The target was a four helix bundle protein from a Planctomycetota bacterium.

Target sequence: MTTLDRLEIYHKARATCAEAYVLAGELRDRDLKDQIRRAATSVVLNIAEGRGRGSDADFARCLAIARGSNTELTAQLTVVGDFGLLPRARVAVLISDIDRVGRMISGLIRRLRG

Starting minibinder: MTKEEKIKEVKKAIKEISKLQDKAEKYKKEHINPYEEDKAMKDFEYPSWELKGVLFFLLEELEEE

In silico complex, binder last:
């Protein structure tokens, strides 16, 4: 069992980013689909990498990268809704959940740097 | 406090924040135009989610020990 199994932020990021990853599979635009999936996996993998590094400074740096990918993912899903590629209602709920994960990451970064 | 008592208190704090977040969400739906942002509500929501992230990490640290 790893510390990741007990880290609720990691589990919440996995859930929201997996949903984004699956939703991207409904897109006809291959480039946009690949971009969304890359951003979603980057969020999850950077949280995991940061937790594994063993210092608060390294964790905060990895979390900042994850936060950036999380913001990129939000922007990509906004485009999906704005262009009518998927229903706005479906993407809005997911965007809200992803945004809340970003806020949790921001709080943790501040705690680690404090 | 024992480790288990500390874990219990952190879980309690998470639960209380969740209750406040639920009340704030209900207030938004009943009193705030969904097309407008409410600065006071954001002033609560943003820190509340940031704090929840910190509490989840503290819980993980306690359970690791």
């Amino acid at each position: 069992m790893t510390t990741l199994d007990r880290l609720e932020i990691y589990h919440k990021a996995r859930a929201t980013c997996a949903e984004a990853y699956v939703l991207a599979g409904e897109l006809r635009d291959r480039d946009l689909k690949d971009q969304i999936r890359r951003a979603a996996t980057s969020v999850v993998l950077n949280i995991a990498e940061g937790r594994g590094r063993g210092s608060d400074a390294d964790f905060a740096r990895c979390l900042a990268i994850a936060r950036g990918s999380n913001t990129e993912l939000t922007a990509q899903l906004t485009v999906v809704g704005d262009f009518g590629l998927l229903p706005r209602a479906r993407v809005a709920v997911l965007i809200s959940d992803i945004d809340r994960v970003g806020r949790m990451i921001s709080g943790l970064i501040r705690r680690l740097r404090g | 406090m024992t480790k288990e008592e500390k874990i219990k208190e952190v879980k309690k704090a998470i639960k209380e924040i969740s209750k406040l977040q639920d009340k704030a969400e209900k207030y938004k739906k009943e009193h705030i135009n969904p097309y407008e942002e409410d600065k006071a509500m954001k002033d609560f929501e943003y820190p509340s989610w940031e704090l929840k992230g910190v509490l989840f990490f503290l819980l993980e640290e306690l359970e690791e020990e």

Every structure and binding effect here was computed rather than measured.

## Trial 1: E50H, V54I

Together, E50H and V54I probably left the binder holding the target far less tightly. On the binder's second helix, Glu50 had formed a salt bridge with target Arg110, and Val54 had rested against target Gly107 and Arg111. The variant could not be placed reliably, so lost charge and added bulk both remained suspects.

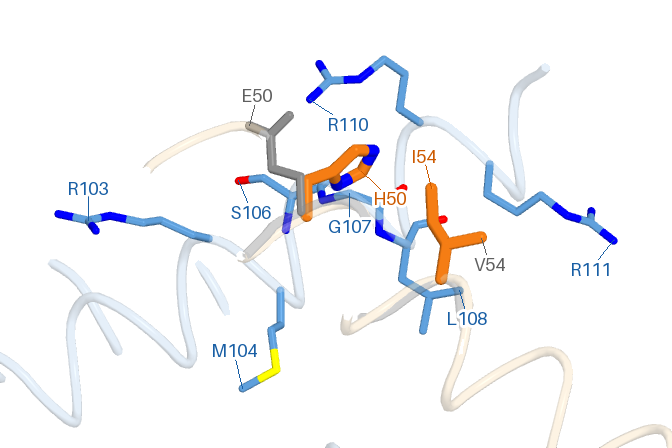
E50H and V54I overlaid on the earlier complex near target Gly107, Arg110 and Arg111, with old side chains gray, new ones orange and target residues blue. The close-ups each come from a single predicted structure, whose polar contacts are dashed; some don't hold up in repeat predictions, and the text doesn't count them.

## Trial 2: E50K, V54P, F57K

The predicted effect of E50K, V54P and F57K was sharply reduced target engagement. Each offered a plausible cause: Lys50 could repel target Arg110, proline could distort the helix, and Lys57 put a charge where phenylalanine had met the target's hydrophobic Phe59, Leu108 and Leu112.

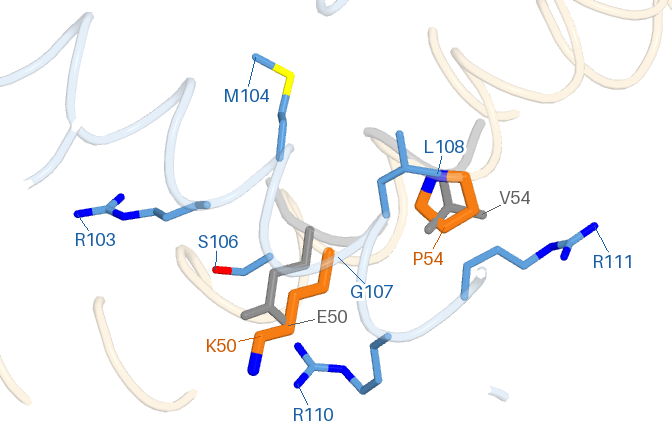
E50K and V54P overlaid near target Arg103, Gly107 and Arg110.

## Trial 3: V54F, E60W

Once V54F and E60W were made, the modelled interaction was badly undermined. Glycine has no side chain, so a ring at binder position 54 may have crowded the backbone at target Gly107. Tryptophan, also bulky, replaced the glutamate that had paired with target Arg51.

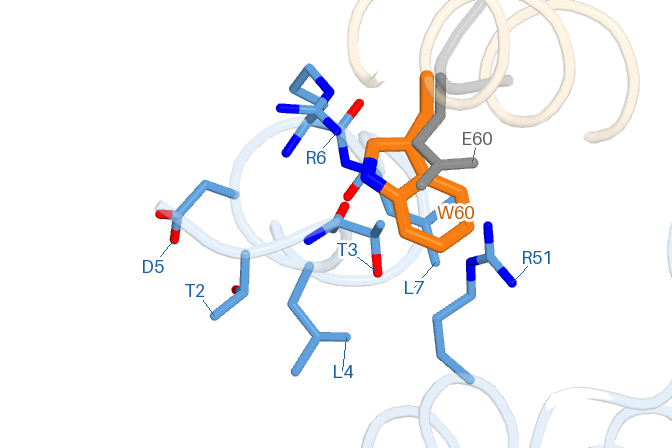
E60W overlaid near target Arg6, Leu7 and Arg51.

## Trial 4: Y46T, E60N

The variant with Y46T and E60N was predicted to bind far more avidly than the running best, still the starting design. Binder Tyr46 had leaned on target Arg103; threonine kept that contact and added a hydrogen bond. Asn60 traded the salt bridge to target Arg51 for a hydrogen bond, stayed against Leu7, and hydrogen-bonded to the backbone of Thr3.

An amide can both donate and accept hydrogen bonds, which may have suited this spot, although neither substitution was tested alone. Both were carried forward.

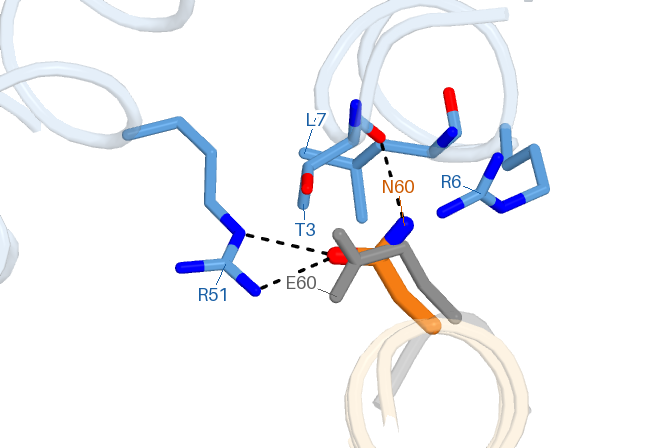
E60N beside target Thr3, Arg6, Leu7 and Arg51.

## Trial 5: W49Y, F57D, E64K

With W49Y, F57D and E64K, the computed grip was much looser than before. Binder Trp49 had lain across target Arg100, Arg103 and Met104, and tyrosine at least remained aromatic. The charges looked more suspect: aspartate faced a hydrophobic patch, and lysine replaced a glutamate that by now paired with target Arg51.

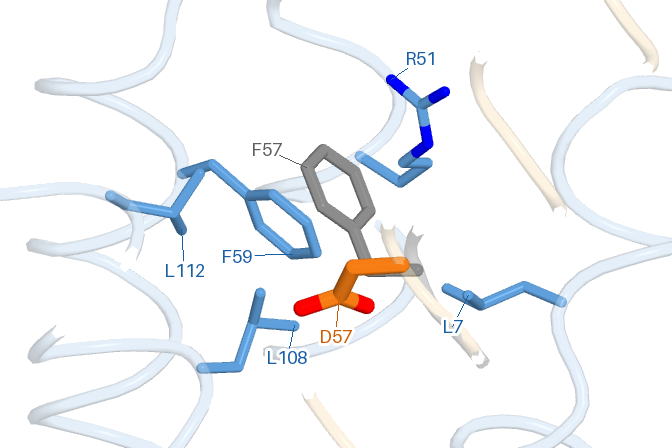
F57D overlaid near target Phe59, Leu108 and Leu112.

## Trial 6: E25Q, F56V, F57Q

Predicted affinity after E25Q, F56V and F57Q was greatly reduced. Glu25, on the binder's first helix, had made a salt bridge with target Arg100, while Phe56 had nestled against target Glu8, Lys12 and Met104. Removing that charge and the neighbouring rings at 56 and 57 presumably cost both attraction and buried surface.

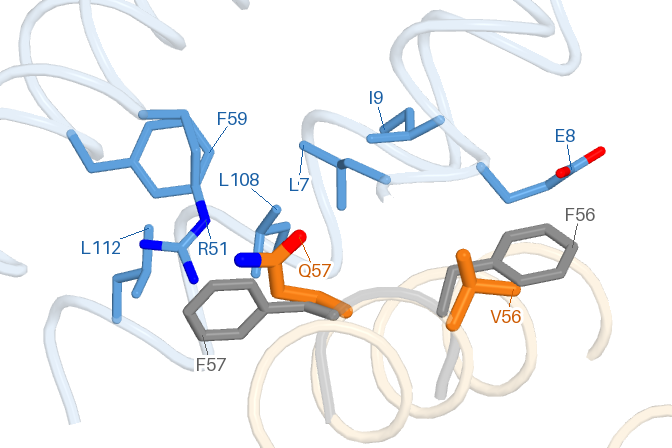
F56V and F57Q overlaid near target Glu8, Phe59 and Leu108.

## Trial 7: N33K, Y35F, E64S

N33K, Y35F and E64S left the binder holding the target more tightly, according to the prediction. In the binder's loop, position 33 made no lasting contact either way, but Phe35 settled against target Arg88 and Ala92, where tyrosine had found no steady partner. Ser64 gave up the salt bridge to target Arg51 and hydrogen-bonded to Thr3. Meanwhile, Arg51 paired with binder Glu61 and lost touch with binder Phe57.

The gain could have come from the more hydrophobic ring in the loop or from the rearranged helix end. All three substitutions entered the running best.

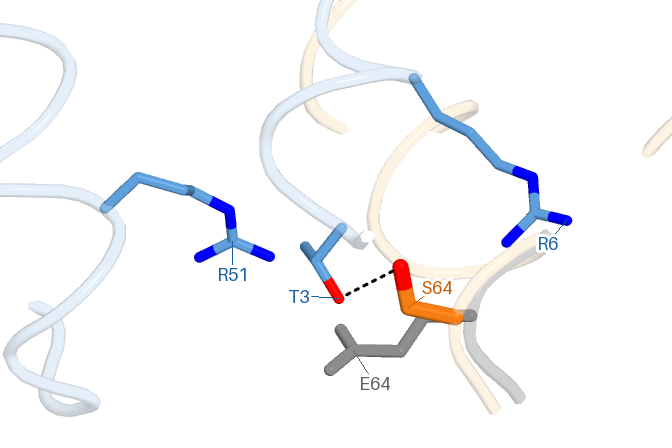
E64S beside target Thr3, Arg6 and Arg51.

## Trial 8: W49F, V54I, F57L

The computed effect of W49F, V54I and F57L was a steep fall in engagement. All three stayed hydrophobic, which suggested that shape mattered. Smaller side chains may have covered target Met104 and Phe59 poorly, or isoleucine may have crowded target Gly107.

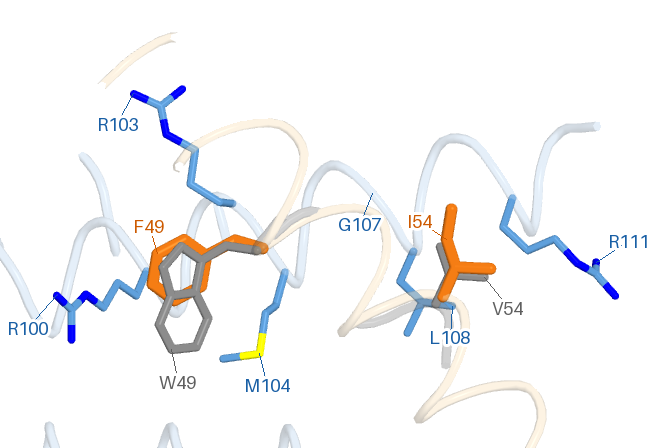
W49F and V54I overlaid near target Arg100, Met104 and Gly107.

## Trial 9: E25R, E50D

Once E25R and E50D were made, the predicted interaction was severely weakened. Arginine turned an attraction to target Arg100 into a likely repulsion. Aspartate kept its charge but, being a carbon shorter, perhaps could not reach target Arg110.

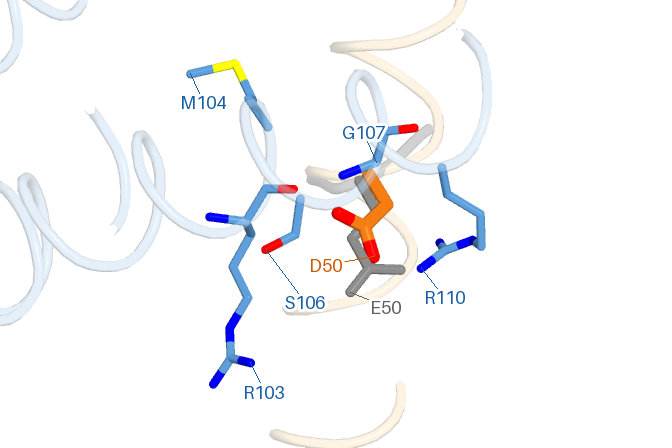
E50D overlaid near target Arg103, Gly107 and Arg110.

## Trial 10: M41L, W49Y, F57Y

The variant with M41L, W49Y and F57Y was expected to bind about as well as the running best. Binder position 41 had no steady contact before or after. Tyr49 lost target Arg103 but kept Met104 and hydrogen-bonded to Arg100, which also gained a salt bridge from binder Glu45. Tyr57 retained the hydrophobic patch and reached target Arg111. These substitutions were not kept.

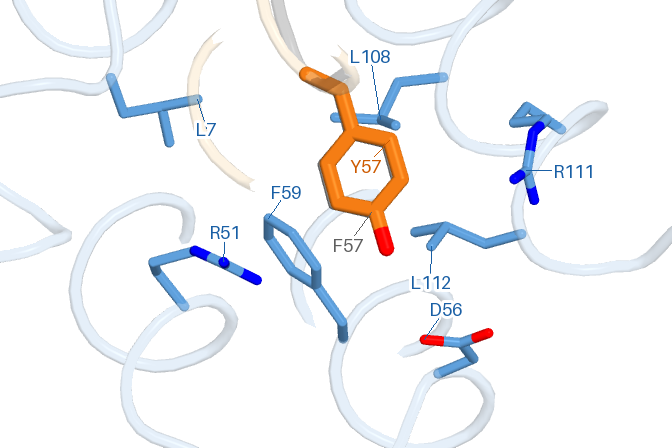
F57Y among target Phe59, Leu108, Arg111 and Leu112.

## Trial 11: F56K, E61Y

With F56K and E61Y, the modelled grip was far looser. Lysine put a positive charge near target Lys12 and removed the ring beside Met104, while tyrosine could not replace the salt bridge to target Arg51. Either might have explained the loss.

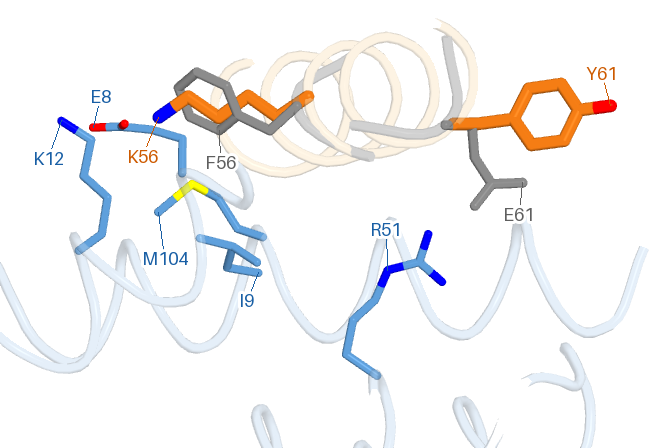
F56K and E61Y overlaid near target Lys12, Arg51 and Met104.

## Trial 12: K28R, W49Y, F57Y

Predicted affinity after K28R, W49Y and F57Y was essentially unchanged. Binder Lys28 had sat near the like charge of target Arg100, whereas arginine made no steady contact. The tyrosines preserved the old rings' contacts, and the binder's loop gained others, Pro34 with target Ala89 and Phe35 with target Val91 and Ile95. These brought no evident benefit, and the running best stood.

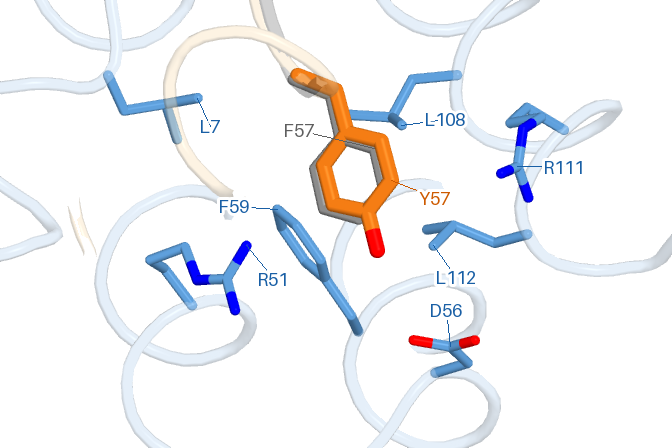
F57Y beside target Phe59, Leu108, Arg111 and Leu112.

## Trial 13: W49Y, F57Y

By themselves, W49Y and F57Y probably left the binder holding on about as tightly. Tyr49 covered the same target residues as tryptophan and hydrogen-bonded to Arg100, while Tyr57 matched phenylalanine's contacts. The pair was not adopted, but its tolerance pointed to F57D or E64K as the trouble in trial 5.

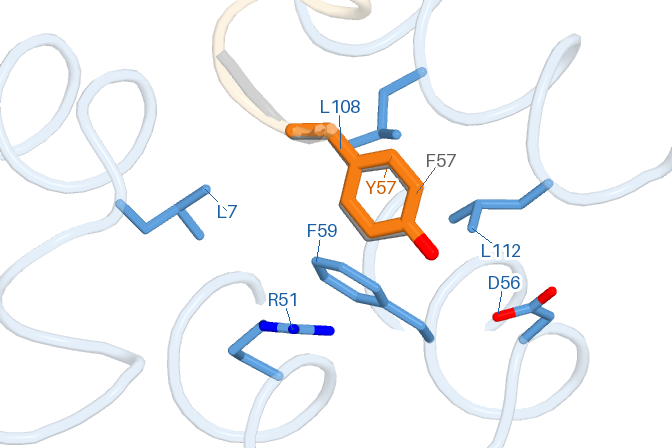
F57Y with target Phe59, Leu108 and Leu112.

## Trial 14: K28R, F57Y

With K28R and F57Y, computed engagement was comparable to the running best, which stayed in place. Arg28 again had no steady partner, and Tyr57 touched the target's hydrophobic patch and Arg111. The added hydroxyl thus seemed acceptable whether binder position 49 held tryptophan or tyrosine.

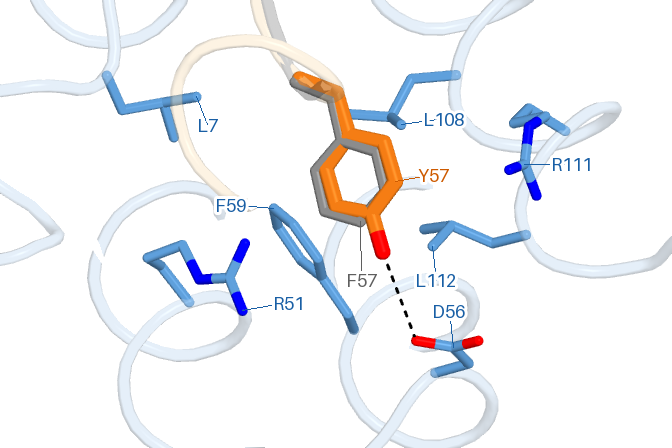
F57Y near target Phe59, Leu108, Arg111 and Leu112.

## Trial 15: F35D, V54L

Once F35D and V54L were made, the modelled interaction was deeply undermined. Aspartate removed the loop's ring from target Arg88 and Ala92, and leucine may have been too large beside target Gly107. Their separate contributions remained unknown.

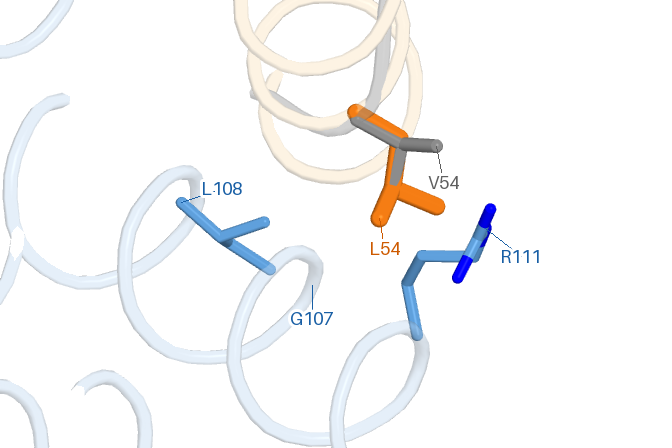
V54L overlaid near target Gly107, Leu108 and Arg111.

## Trial 16: V54E, F56R, N60E

The variant with V54E, F56R and N60E was predicted to bind much less avidly than the running best. Charged side chains replaced hydrophobic ones beside target Gly107 and Met104, where burying them was presumably costly. Restoring Glu60 also removed the amide that had bonded to the backbone of target Thr3.

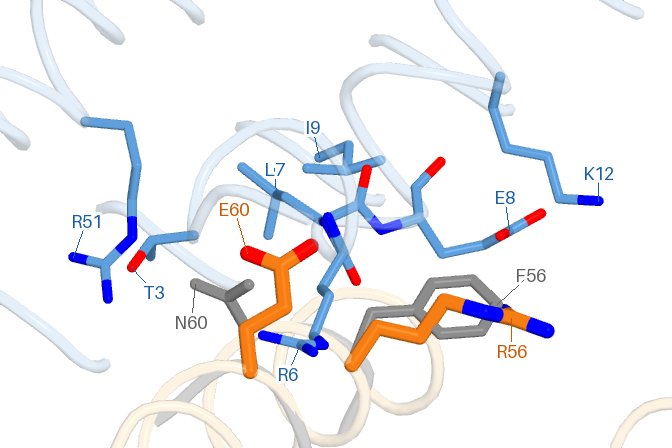
N60E and F56R overlaid near target Thr3, Lys12 and Arg51.

## Trial 17: W49E, F56M

With W49E and F56M, the expected grip was much looser. Glutamate might have attracted target Arg100 and Arg103, and methionine was still hydrophobic. Apparently that could not make up for losing the broad rings against target Met104.

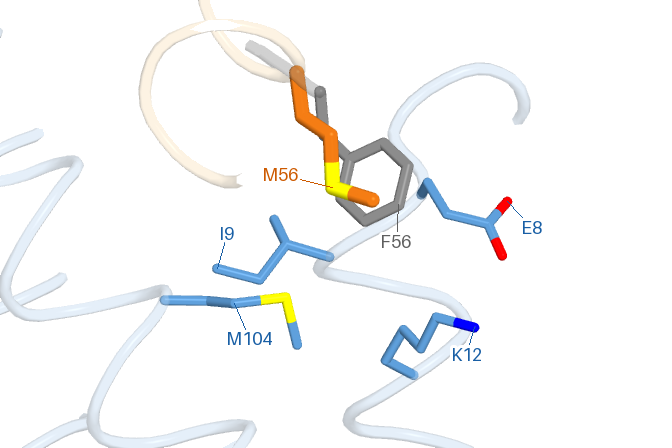
F56M overlaid near target Glu8, Lys12 and Met104.

## Trial 18: F57L, N60T

Computed affinity after F57L and N60T dropped sharply. As in trial 8, leucine offered no flat face to target Phe59, Leu108 and Leu112. Threonine may also have been too short to link target Thr3 and Arg51 as asparagine had.

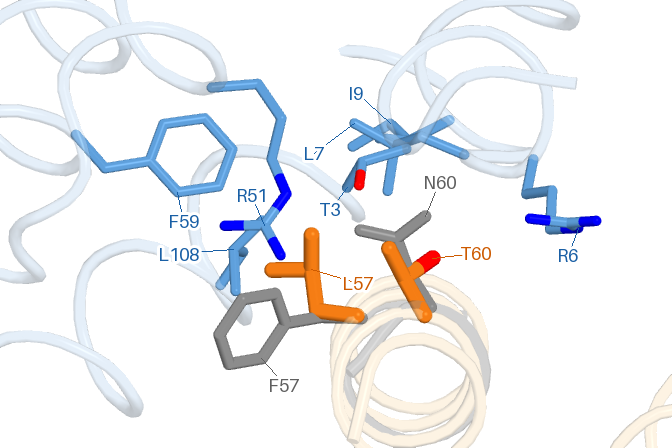
F57L and N60T overlaid near target Thr3, Arg51, Phe59 and Leu108.

## Trial 19: E50L, E63W

E50L and E63W probably left the binder holding the target far less tightly. Leucine could not form Glu50's salt bridge with target Arg110. Binder Glu63 had only grazed target Arg6, so there was little to lose there, though tryptophan's bulk may have caused trouble of its own.

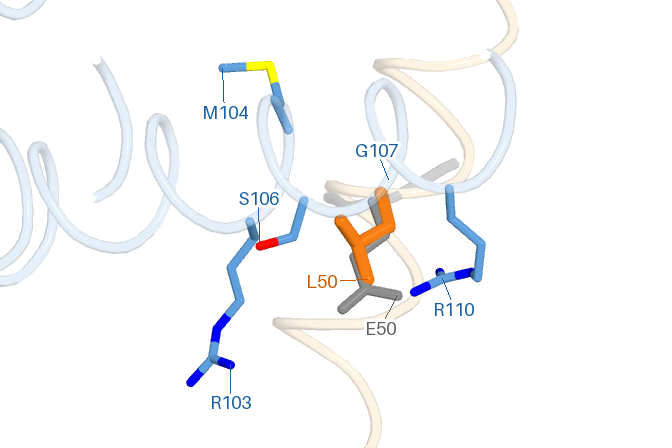
E50L overlaid near target Arg103, Gly107 and Arg110.

## What the target wanted

The best design came from trial 7 and carried N33K, Y35F, Y46T, E60N and E64S. Its modelled interface was confidently placed, and it was predicted to bind far better than the start.

Final sequence: MTKEEKIKEVKKAIKEISKLQDKAEKYKKEHIKPFEEDKAMKDFETPSWELKGVLFFLLNELESE

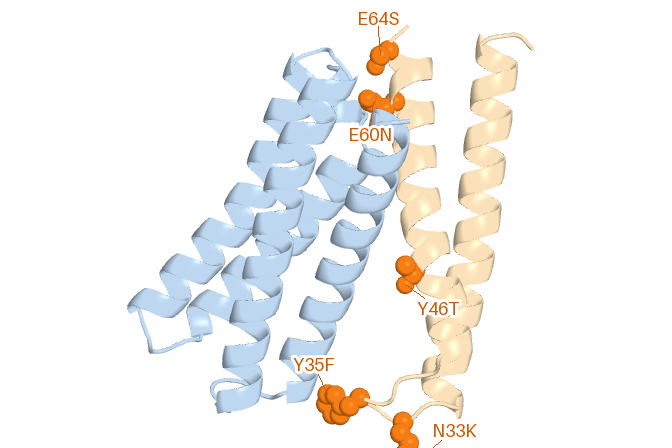
The whole final complex, with the target pale blue, the binder pale orange and the substituted side chains as orange spheres.

The predictions favored an aromatic core on the binder: Trp49 and Phe56 around target Met104, and Phe57 against target Phe59, Leu108 and Leu112, with tyrosine tolerated at 49 and 57. They also favored compact Val54 opposite target Gly107 and, in the loop, Phe35 against target Arg88 and Ala92.

Around that core, the preferred design paired binder Glu25, Glu50 and Glu61 with target Arg100, Arg110 and Arg51, respectively. Small polar side chains completed it: Thr46 by target Arg103, and Asn60 and Ser64 by target Thr3.

Because substitutions always came in groups, the individual lessons remained inferences. With that caution, the predictions argued against putting charges in the core, swapping its rings for non-aromatic side chains, enlarging Val54 or replacing it with proline, and disturbing the glutamates at 25, 50 and 61.